Reading an antibody interface on oligoribonuclease

The starting design is an antibody Fv modelled against oligoribonuclease from Gammaproteobacteria, an enzyme that degrades very short RNAs. All structures and binding effects described here come from computation, and none has been measured.

The target sequence: MSFHESNLIWLDLEMTGLEPKTDKILEIATIVTDCDLNILAEGPVIAIHQSDELLNGMDEWCVNQHGQSGLTERCRQSVFDEQYAIEQTIKFLEKWVPKGASPMCGNSIGQDRRFLNAYMPVLEDYFHYRNLDISTIKELARRWKPDVLKKVKKKGVHLALEDIHESIAELKVYRTEFFNL

The starting design: VH: EVQLQESGPSLVKPSQTLSLTCSVTGDSVTSYSWSWIRKFPGNKLEYMGYIFTNGDTYYHPSLKSRISITRDTSKNQYYLQLNSVTTEDTATYYCARNYSDYWGQGTSVTVSS VL: DIVLTQSPATLSVTPGDSVSLSCRASQSVEHLLHWYQQKSHESPRLLIKYADDLLSGIPSRFSGSGSGTDFTLSINSVETEDFGMYFCQQGGSKLRTFGGGTKLEIK

A model of the two together, with the target as the first chain:
């Protein structure tokens, strides 16, 4: 139940918006589970330094959400850049999963991968090129068995670590209520 | 391979402005944070300031009124400007990638009449 | 300012000895403490980052330990190329600071 090629890396980013060319990463978190979705360890939770101009210029939803969660102030005060986040996250992951072994796991994780490609390519390269996207399963459940979605409970707090826990819990619902195993 | 090279004057008169350039190869100047560090006679090191990947800067409080760190992404260079120098600014000046895993060779600057 | 106090100021040893260099911070820097070696007429060389991460290409006789306020750089079986200055540096605040250094010299 330690370092293993079958362990899964879960990731979530908080961002200033949806476009990697113009938007920035605000927070990164990781969790490692085994293949049965038991949490083995929580990785570092890192807020990335951003300018007052960027933080004040986010759209109304982002300003309100990240202000309420305290993320905006954590970013303003942060001493950390993307390089620090890469190094600390990889130092954590190396204890649990070989480089290249795990898909990138999370909800709508393709969007997170686009941001990692733009801002943290060394970290993106630590993952297998495949995704384990819970949102793909969600889209199938919506179309084939929509009542399963009623069992998925999310607070939607938009903090990276908390959102990962919700993604893992969502997949557990699909394992018992959607898949025929 | 990442390489950093300082360039600029070796002698500057008191009250003048010291201007140094760091030329970066092997990395983009926008992909990392970059710093200026100086070593005084007597082996004291001082972290003068740095520029974040987003272009924000942080400066040592004792230098804040006289220091500027800027960059030029098209030339892949970043710069130190230190105004109103005194003889106490005599030091070896280094450019370095942030978290200081790559350093330039250093440039000796003497402030003297 | 976070003050880093390095001790001893000078450490005289014979090649083959094992040594420990101390760096103490005036307040917690968590794991954000780095160690450098500087030989005469050279630029500083990063040996260890984040308290205990040995950089690639640095001999395994070097190791780092500690967190918070007390940190140690250890050299197991000092070699002749190890003599020089050693500095710690903290990145736990926006104002990054260096220690005063420890000179490792041949006895």
């Amino acid at each position: 139940m330690s370092f293993h090629e079958s362990n899964l890396i879960w990731l979530d980013l908080e961002m200033t918006g949806l476009e990697p060319k113009t938007d920035k990463i605000l927070e990164i978190a990781t969790i490692v589970t085994d293949c049965d979705l038991n949490i083995l360890a929580e990785g570092p939770v890192i807020a990335i330094h951003q300018s007052d101009e960027l933080l004040n210029g986010m759209d109304e939803w982002c300003v309100n959400q990240h202000g309420q969660s305290g993320l905006t102030e954590r970013c303003r005060q942060s001493v950390f850049d993307e390089q620090y986040a890469i190094e600390q996250t990889i130092k954590f992951l190396e204890k649990w999963v070989p480089k290249g072994a795990s898909p990138m796991c999370g909800n709508s994780i393709g969007q997170d991968r686009r941001f990692l490609n733009a801002y943290m390519p060394v970290l993106e390269d630590y993952f297998h090129y495949r995704n384990l996207d819970i949102s793909t399963i969600k889209e199938l459940a919506r179309r084939w068995k929509p009542d399963v979605l009623k069992k998925v409970k999310k607070k939607g707090v938009h903090l990276a670590l908390e959102d990962i826990h919700e993604s893992i819990a969502e997949l557990k619902v699909y394992r018992t209520e959607f898949f025929n195993l | 391979e990442v390489q950093l090279q300082e360039s600029g004057p070796s002698l500057v008169k008191p009250s003048q402005t010291l201007s140094l350039t760091c030329s970066v190869t092997g990395d983009s100047v926008t992909s990392y944070s970059w710093s200026w560090i100086r070593k005084f006679p007597g082996n004291k090191l001082e972290y003068m300031g740095y520029i974040f990947t987003n272009g924000d800067t942080y400066y040592h409080p004792s230098l804040k009124s006289r220091i500027s760190i800027t960059r030029d992404t098209s030339k892949n260079q970043y710069y130190l400007q230190l105004n109103s120098v005194t003889t106490e600014d005599t030091a070896t000046y280094y450019c370095a990638r942030n978290y200081s895993d790559y350093w330039g060779q250093g440039t000796s600057v003497t402030v003297s009449s | 300012d976070i003050v880093l106090t390095q001790s001893p100021a000078t450490l005289s040893v014979t090649p083959g000895d094992s040594v420990s260099l101390s760096c103490r911070a005036s307040q917690s820097v968590e794991h954000l403490l780095h160690w450098y070696q500087q030989k005469s007429h050279e630029s500083p060389r990063l040996l260890i980052k984040y308290a205990d991460d040995l950089l690639s290409g640095i001999p395994s006789r070097f190791s780092g330990s500690g967190s918070g306020t007390d940190f140690t750089l250890s050299i197991n079986s000092v070699e002749t190329e190890d003599f020089g200055m050693y500095f710690c540096q903290q990145g736990g605040s926006k104002l990054r600071t260096f220690g005063g250094g420890t000179k490792l010299e041949i006895k």

Binder residues carry H: or L: for the heavy or light chain, and target residues have no prefix. Numbering runs sequentially along each chain rather than following an antibody scheme.

The heavy chain sits against the target loop around His49 and reaches across to Asp81 through Tyr84. The light chain covers Gln77, Val79 and Phe80 and follows a helix from Tyr84 to Lys91, forming salt bridges with Glu87 and Lys91. Each new design is made from the best design so far and compared with it.

What does H:Asn54His do in CDR-H2, where the asparagine only grazes His49, Gln50 and Ser51? Predicted binding is weaker. No reliable pose emerges, so any explanation is tentative, but the ring may be too bulky beside this loop.

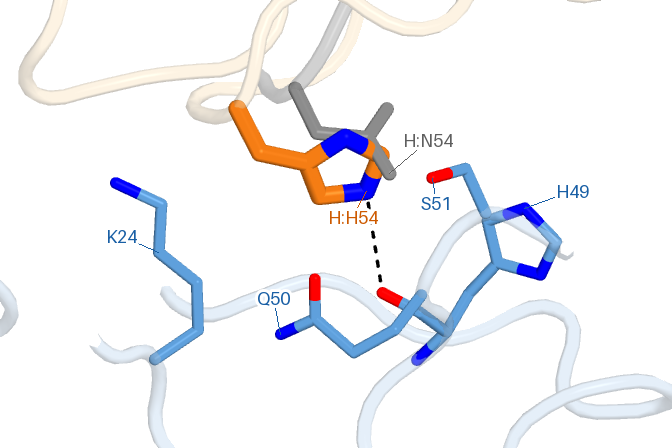
H:Asn54His near Lys24, His49, Gln50 and Ser51, with the old side chain gray, the new one orange and target residues blue. Here and below, any dashes link polar atoms that lie close in one sampled model; the text follows the consensus of the predictions, so the two can differ.

How does L:Leu32Phe fare in CDR-L1, where the leucine rests against Phe80 and Tyr84? The result is a predicted loss, and the complex cannot be modelled with confidence. A rigid ring may fit these aromatic neighbours less well than a branched side chain.

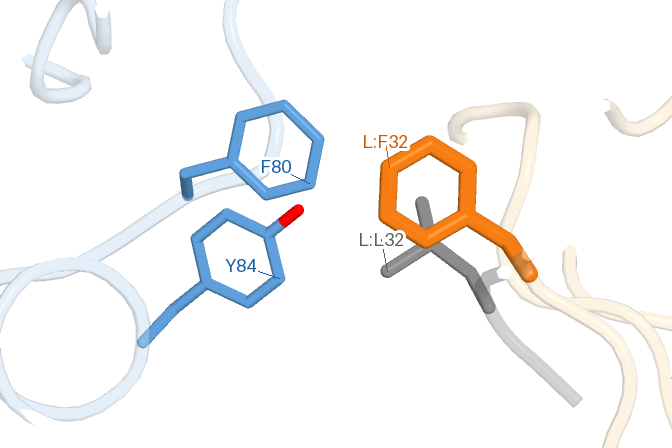
L:Leu32Phe beside Phe80 and Tyr84.

What about L:Arg96Leu, which replaces a CDR-L3 arginine that just brushes Val79? This design is predicted to bind more weakly, and its placement is uncertain. So faint an original contact does not explain the loss.

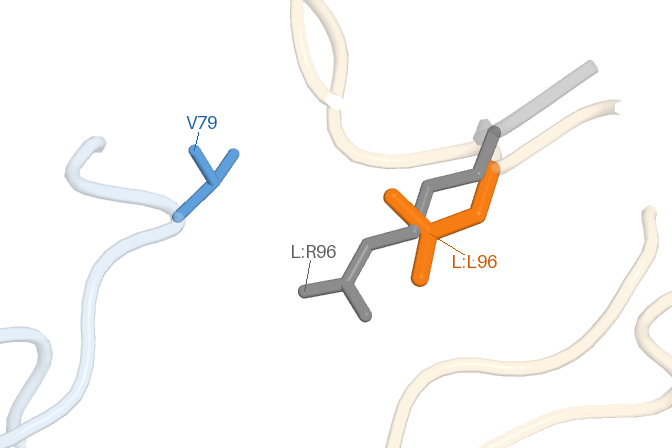
L:Arg96Leu near Val79.

How does L:Leu32Tyr, a ring with a hydroxyl, compare with the leucine against Phe80 and Tyr84? It brings a predicted loss and no dependable pose. Both aromatic replacements fall short, suggesting limited room here.

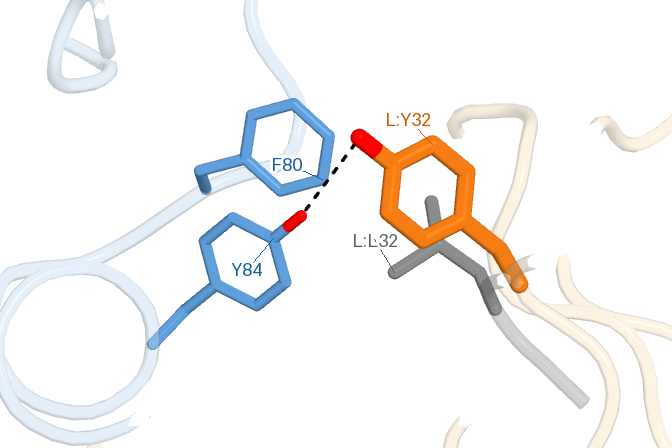
L:Leu32Tyr beside Phe80 and Tyr84.

What follows from H:Tyr99Ile in CDR-H3, where the tyrosine lies against Tyr84? Predicted binding weakens, and the antibody has no settled position. Isoleucine is hydrophobic, but it probably cannot reproduce the ring's reach and flat surface.

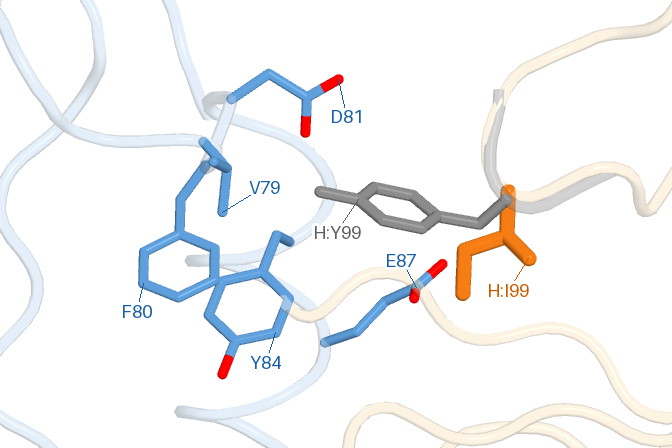
H:Tyr99Ile with Val79, Phe80, Asp81, Tyr84 and Glu87.

What does L:Arg96Val make of the arginine's glancing contact with Val79? It gives a predicted loss, again without a trustworthy pose. Since neither hydrophobic substitute matches it, the arginine may contribute through its charge or by supporting the antibody's own loops.

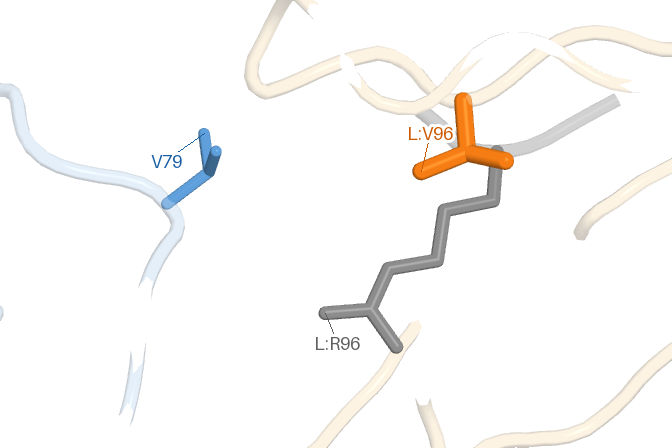
L:Arg96Val near Val79.

What happens when H:Tyr99Asn is paired with L:Asp52Trp, changing the ring against Tyr84 and a CDR-L2 aspartate salt-bridged to Lys91? Together they weaken predicted binding and leave the pose unresolved. Losing either the ring or the charge could be responsible.

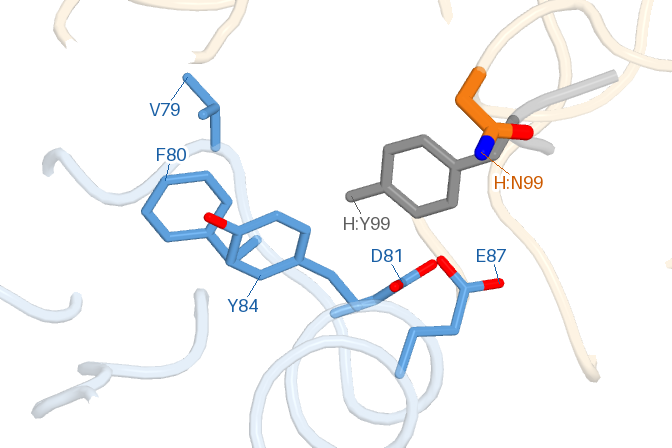
H:Tyr99Asn with Val79, Phe80, Asp81, Tyr84 and Glu87.

How does H:Asn54Ser change things, where the asparagine skims His49, Gln50 and Ser51? Predicted binding is much stronger, and this becomes the best design so far. The serine packs against Gln50, while neighbouring H:Thr53 gains packing against Glu82. A smaller side chain probably lets CDR-H2 settle closer to the target.

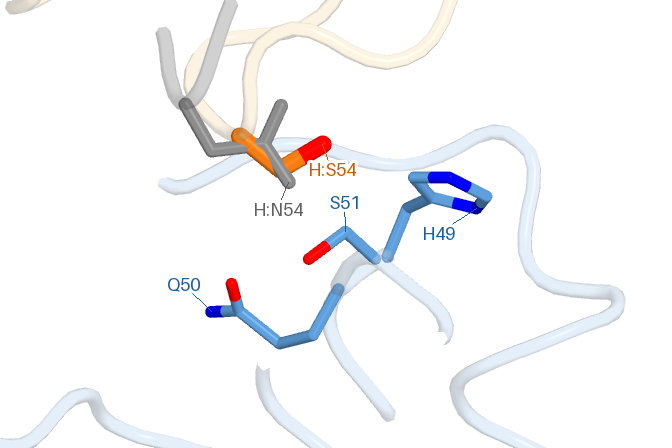
H:Asn54Ser beside His49, Gln50 and Ser51.

And H:Ser54Leu, which puts a hydrophobic group where the serine meets Gln50? The predicted loss is large, with no convincing pose, so the serine stays. Taken with the histidine result, this points to a tight, polar site.

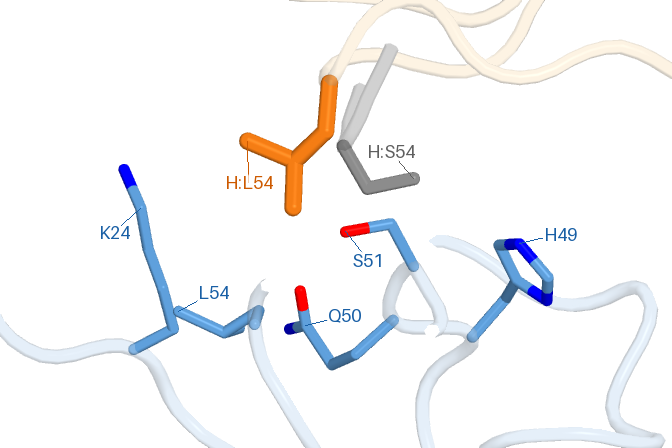
H:Ser54Leu with the target's Lys24, His49, Gln50, Ser51 and Leu54.

What comes of H:Tyr32Leu in CDR-H1, where the tyrosine both packs against Gln83 and hydrogen-bonds to it? Predicted binding falls sharply, and the model offers no firm placement. Leucine has neither the flat ring nor the hydroxyl, and both may matter against a glutamine.

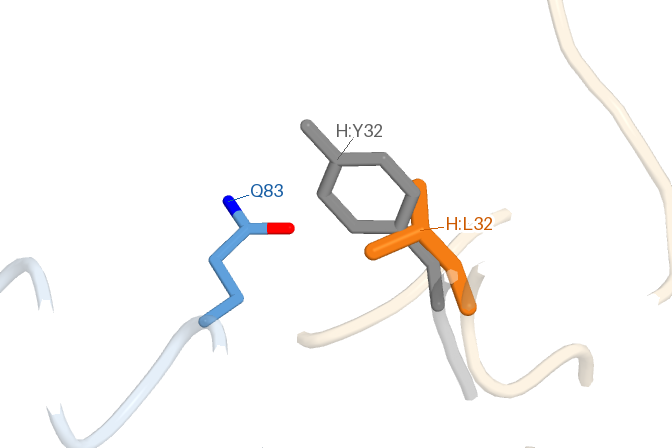
H:Tyr32Leu beside Gln83.

What is the effect of H:Asp56Asn, given that this CDR-H2 aspartate hydrogen-bonds to His49 and packs against it and Ser51? There is a large predicted loss and no reliable pose. The two side chains have nearly the same shape, so the negative charge is probably what counts, perhaps as a better partner for the histidine.

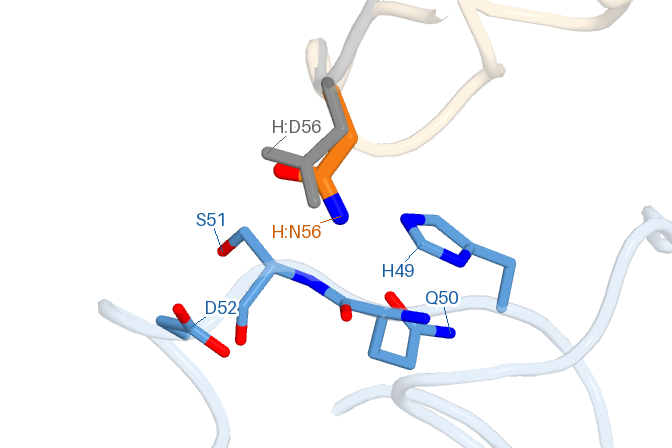
H:Asp56Asn laid onto the earlier design's pose, with the target's His49, Gln50, Ser51 and Asp52.

Where does L:Asp53Trp lead, replacing a CDR-L2 aspartate that lies against Lys91 and forms a salt bridge with it? It yields a predicted gain and is carried forward. The tryptophan packs against Glu87 and Lys91, although H:Thr53 loses its packing against Glu82. Covering the carbon stems of these long side chains may be worth more than an exposed salt bridge, which must compete with water.

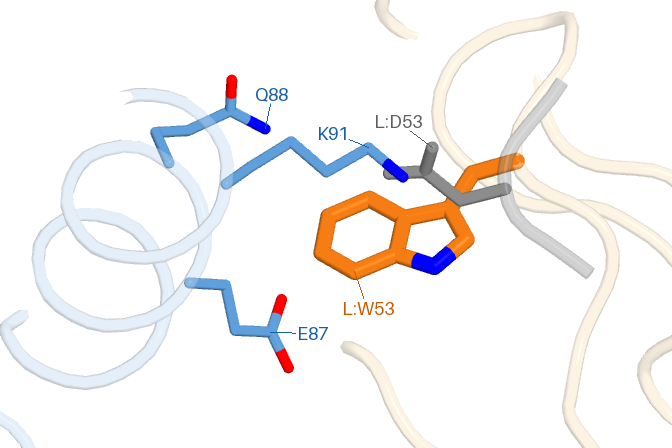
L:Asp53Trp with Glu87, Gln88 and Lys91.

How do H:Ser33Ile and H:Phe52Trp work together, when the serine hydrogen-bonds to Asp81 and the phenylalanine touches His49, Val79 and Asp81? The pair is predicted to bind more weakly. The isoleucine only packs against Asp81, the tryptophan trades Val79 for Phe80, and L:Lys94 gains contact with His49. Meanwhile H:Asp56 loses its hydrogen bond to His49, and H:Tyr99 its packing against Asp81 and Tyr84. The added bulk seems to unsettle the neighbours, though neither mutation can be singled out.

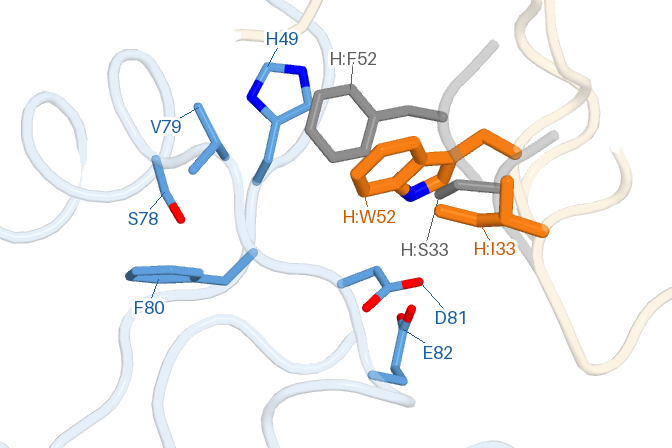
H:Phe52Trp and H:Ser33Ile with His49, Ser78, Val79, Phe80, Asp81 and Glu82.

What if H:Asp56Asn, at the His49 and Ser51 contact, comes with L:Tyr50Trp, replacing a CDR-L2 tyrosine that packs against Tyr84 and hydrogen-bonds to Glu87? Predicted binding is far weaker. The asparagine keeps a hydrogen bond to His49 and still touches Ser51, but no longer packs against the histidine. The tryptophan spreads over Tyr84, Glu87 and Gln88 without the hydrogen bond, and H:Tyr99 loses contact with Asp81. H:Asp56Asn alone already caused a large predicted loss, so the tryptophan's share is unknown.

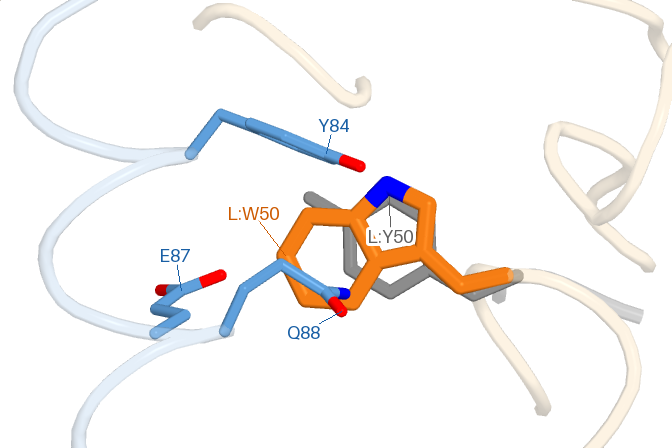
L:Tyr50Trp with Tyr84, Glu87 and Gln88.

How does H:Tyr99His compare with the tyrosine, which now hydrogen-bonds to the Val79 backbone and packs against Asp81 and Tyr84? The outcome is a predicted loss. The histidine makes only fleeting contact with Asp81 and Glu87. As with the other substitutes here, the likely shortfall is tyrosine's combination of a long reach, a broad ring and a hydroxyl.

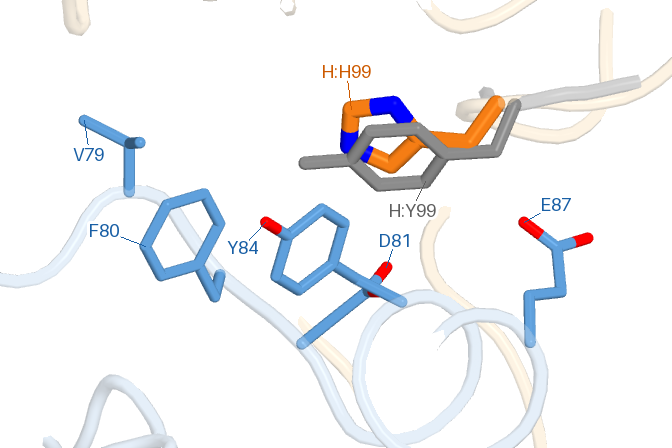
H:Tyr99His with Val79, Phe80, Asp81, Tyr84 and Glu87.

What does L:Ser93Thr do in CDR-L3, where the serine just grazes Val79? Predicted binding is essentially unchanged, and the serine is kept. Threonine touches Val79 just as lightly, so its extra methyl group apparently finds little to do.

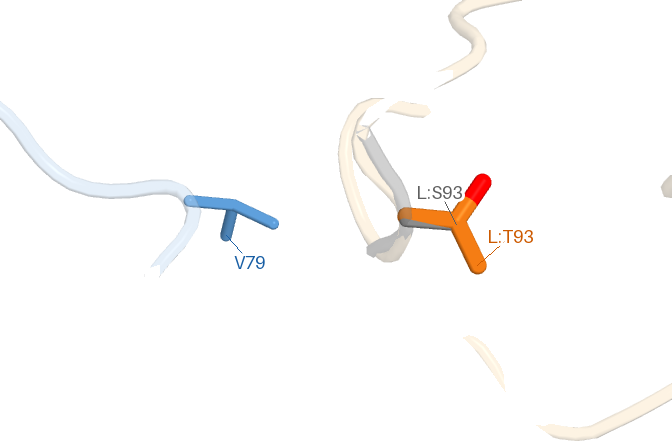
L:Ser93Thr near Val79.

What about H:Tyr58His with H:Asn98Ile, changing a CDR-H2 tyrosine that hydrogen-bonds to His49 and a CDR-H3 asparagine with no lasting target contact? Predicted binding is stronger, and both mutations are kept. Neither new residue touches the target consistently, so the contacts do not explain the gain. An effect on loop shape is possible, but the credit cannot be assigned to either mutation.

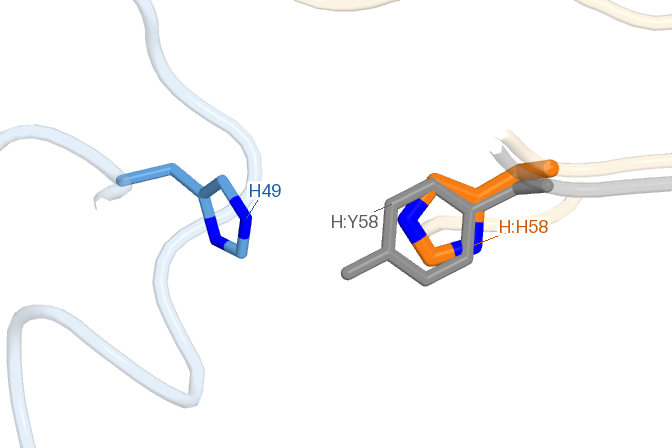
H:Tyr58His near His49.

The best design overall carries H:Asn54Ser, H:Tyr58His, H:Asn98Ile and L:Asp53Trp. Its predicted binding is far stronger than that of the starting design, and its interface is modelled with confidence.

Its sequence: VH: EVQLQESGPSLVKPSQTLSLTCSVTGDSVTSYSWSWIRKFPGNKLEYMGYIFTSGDTHYHPSLKSRISITRDTSKNQYYLQLNSVTTEDTATYYCARIYSDYWGQGTSVTVSS VL: DIVLTQSPATLSVTPGDSVSLSCRASQSVEHLLHWYQQKSHESPRLLIKYADWLLSGIPSRFSGSGSGTDFTLSINSVETEDFGMYFCQQGGSKLRTFGGGTKLEIK

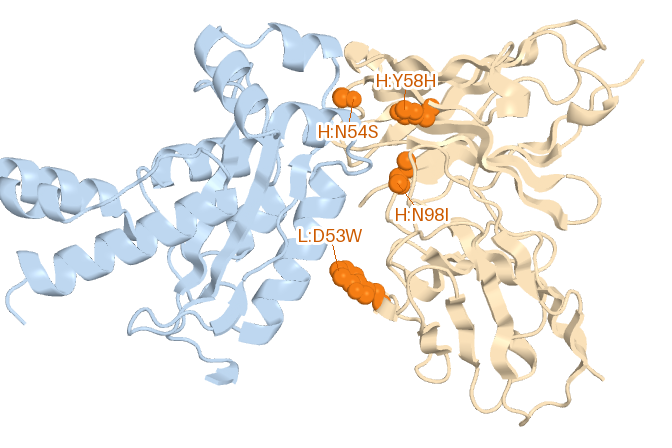
The whole final complex, with the target pale blue, the binder pale orange and side chains that differ from the start as orange spheres.

Along the target's His49 loop, the predictions favor a small polar residue at H:54, with serine against Gln50, and a negatively charged aspartate at H:56 facing His49. Across Val79 to Tyr84, they favor tyrosines at H:32 and H:99, which offer both packing and hydrogen bonding, and leucine at L:32. Further along the helix, they favor tryptophan at L:53, lying over Glu87, Gln88 and Lys91.

H:Ser33, H:Phe52 and L:Tyr50 also carry the modelled interface, though they were only changed in pairs. Unchanged support comes from H:Thr53 at Glu82, L:His31 at Tyr84, L:Lys49 at Glu87 and L:Lys94 at Arg76 and Gln77. Histidine at H:58 and isoleucine at H:98 are favored as a pair.

The predictions argue against bulk at H:54, aromatic rings at L:32, enlarging H:33 and H:52 together, neutralizing H:Asp56, shortening H:Tyr32 or H:Tyr99, and swapping L:Arg96 for leucine or valine. Overall, they favor a close, polar fit at the His49 loop and well-placed aromatic rings along the helix.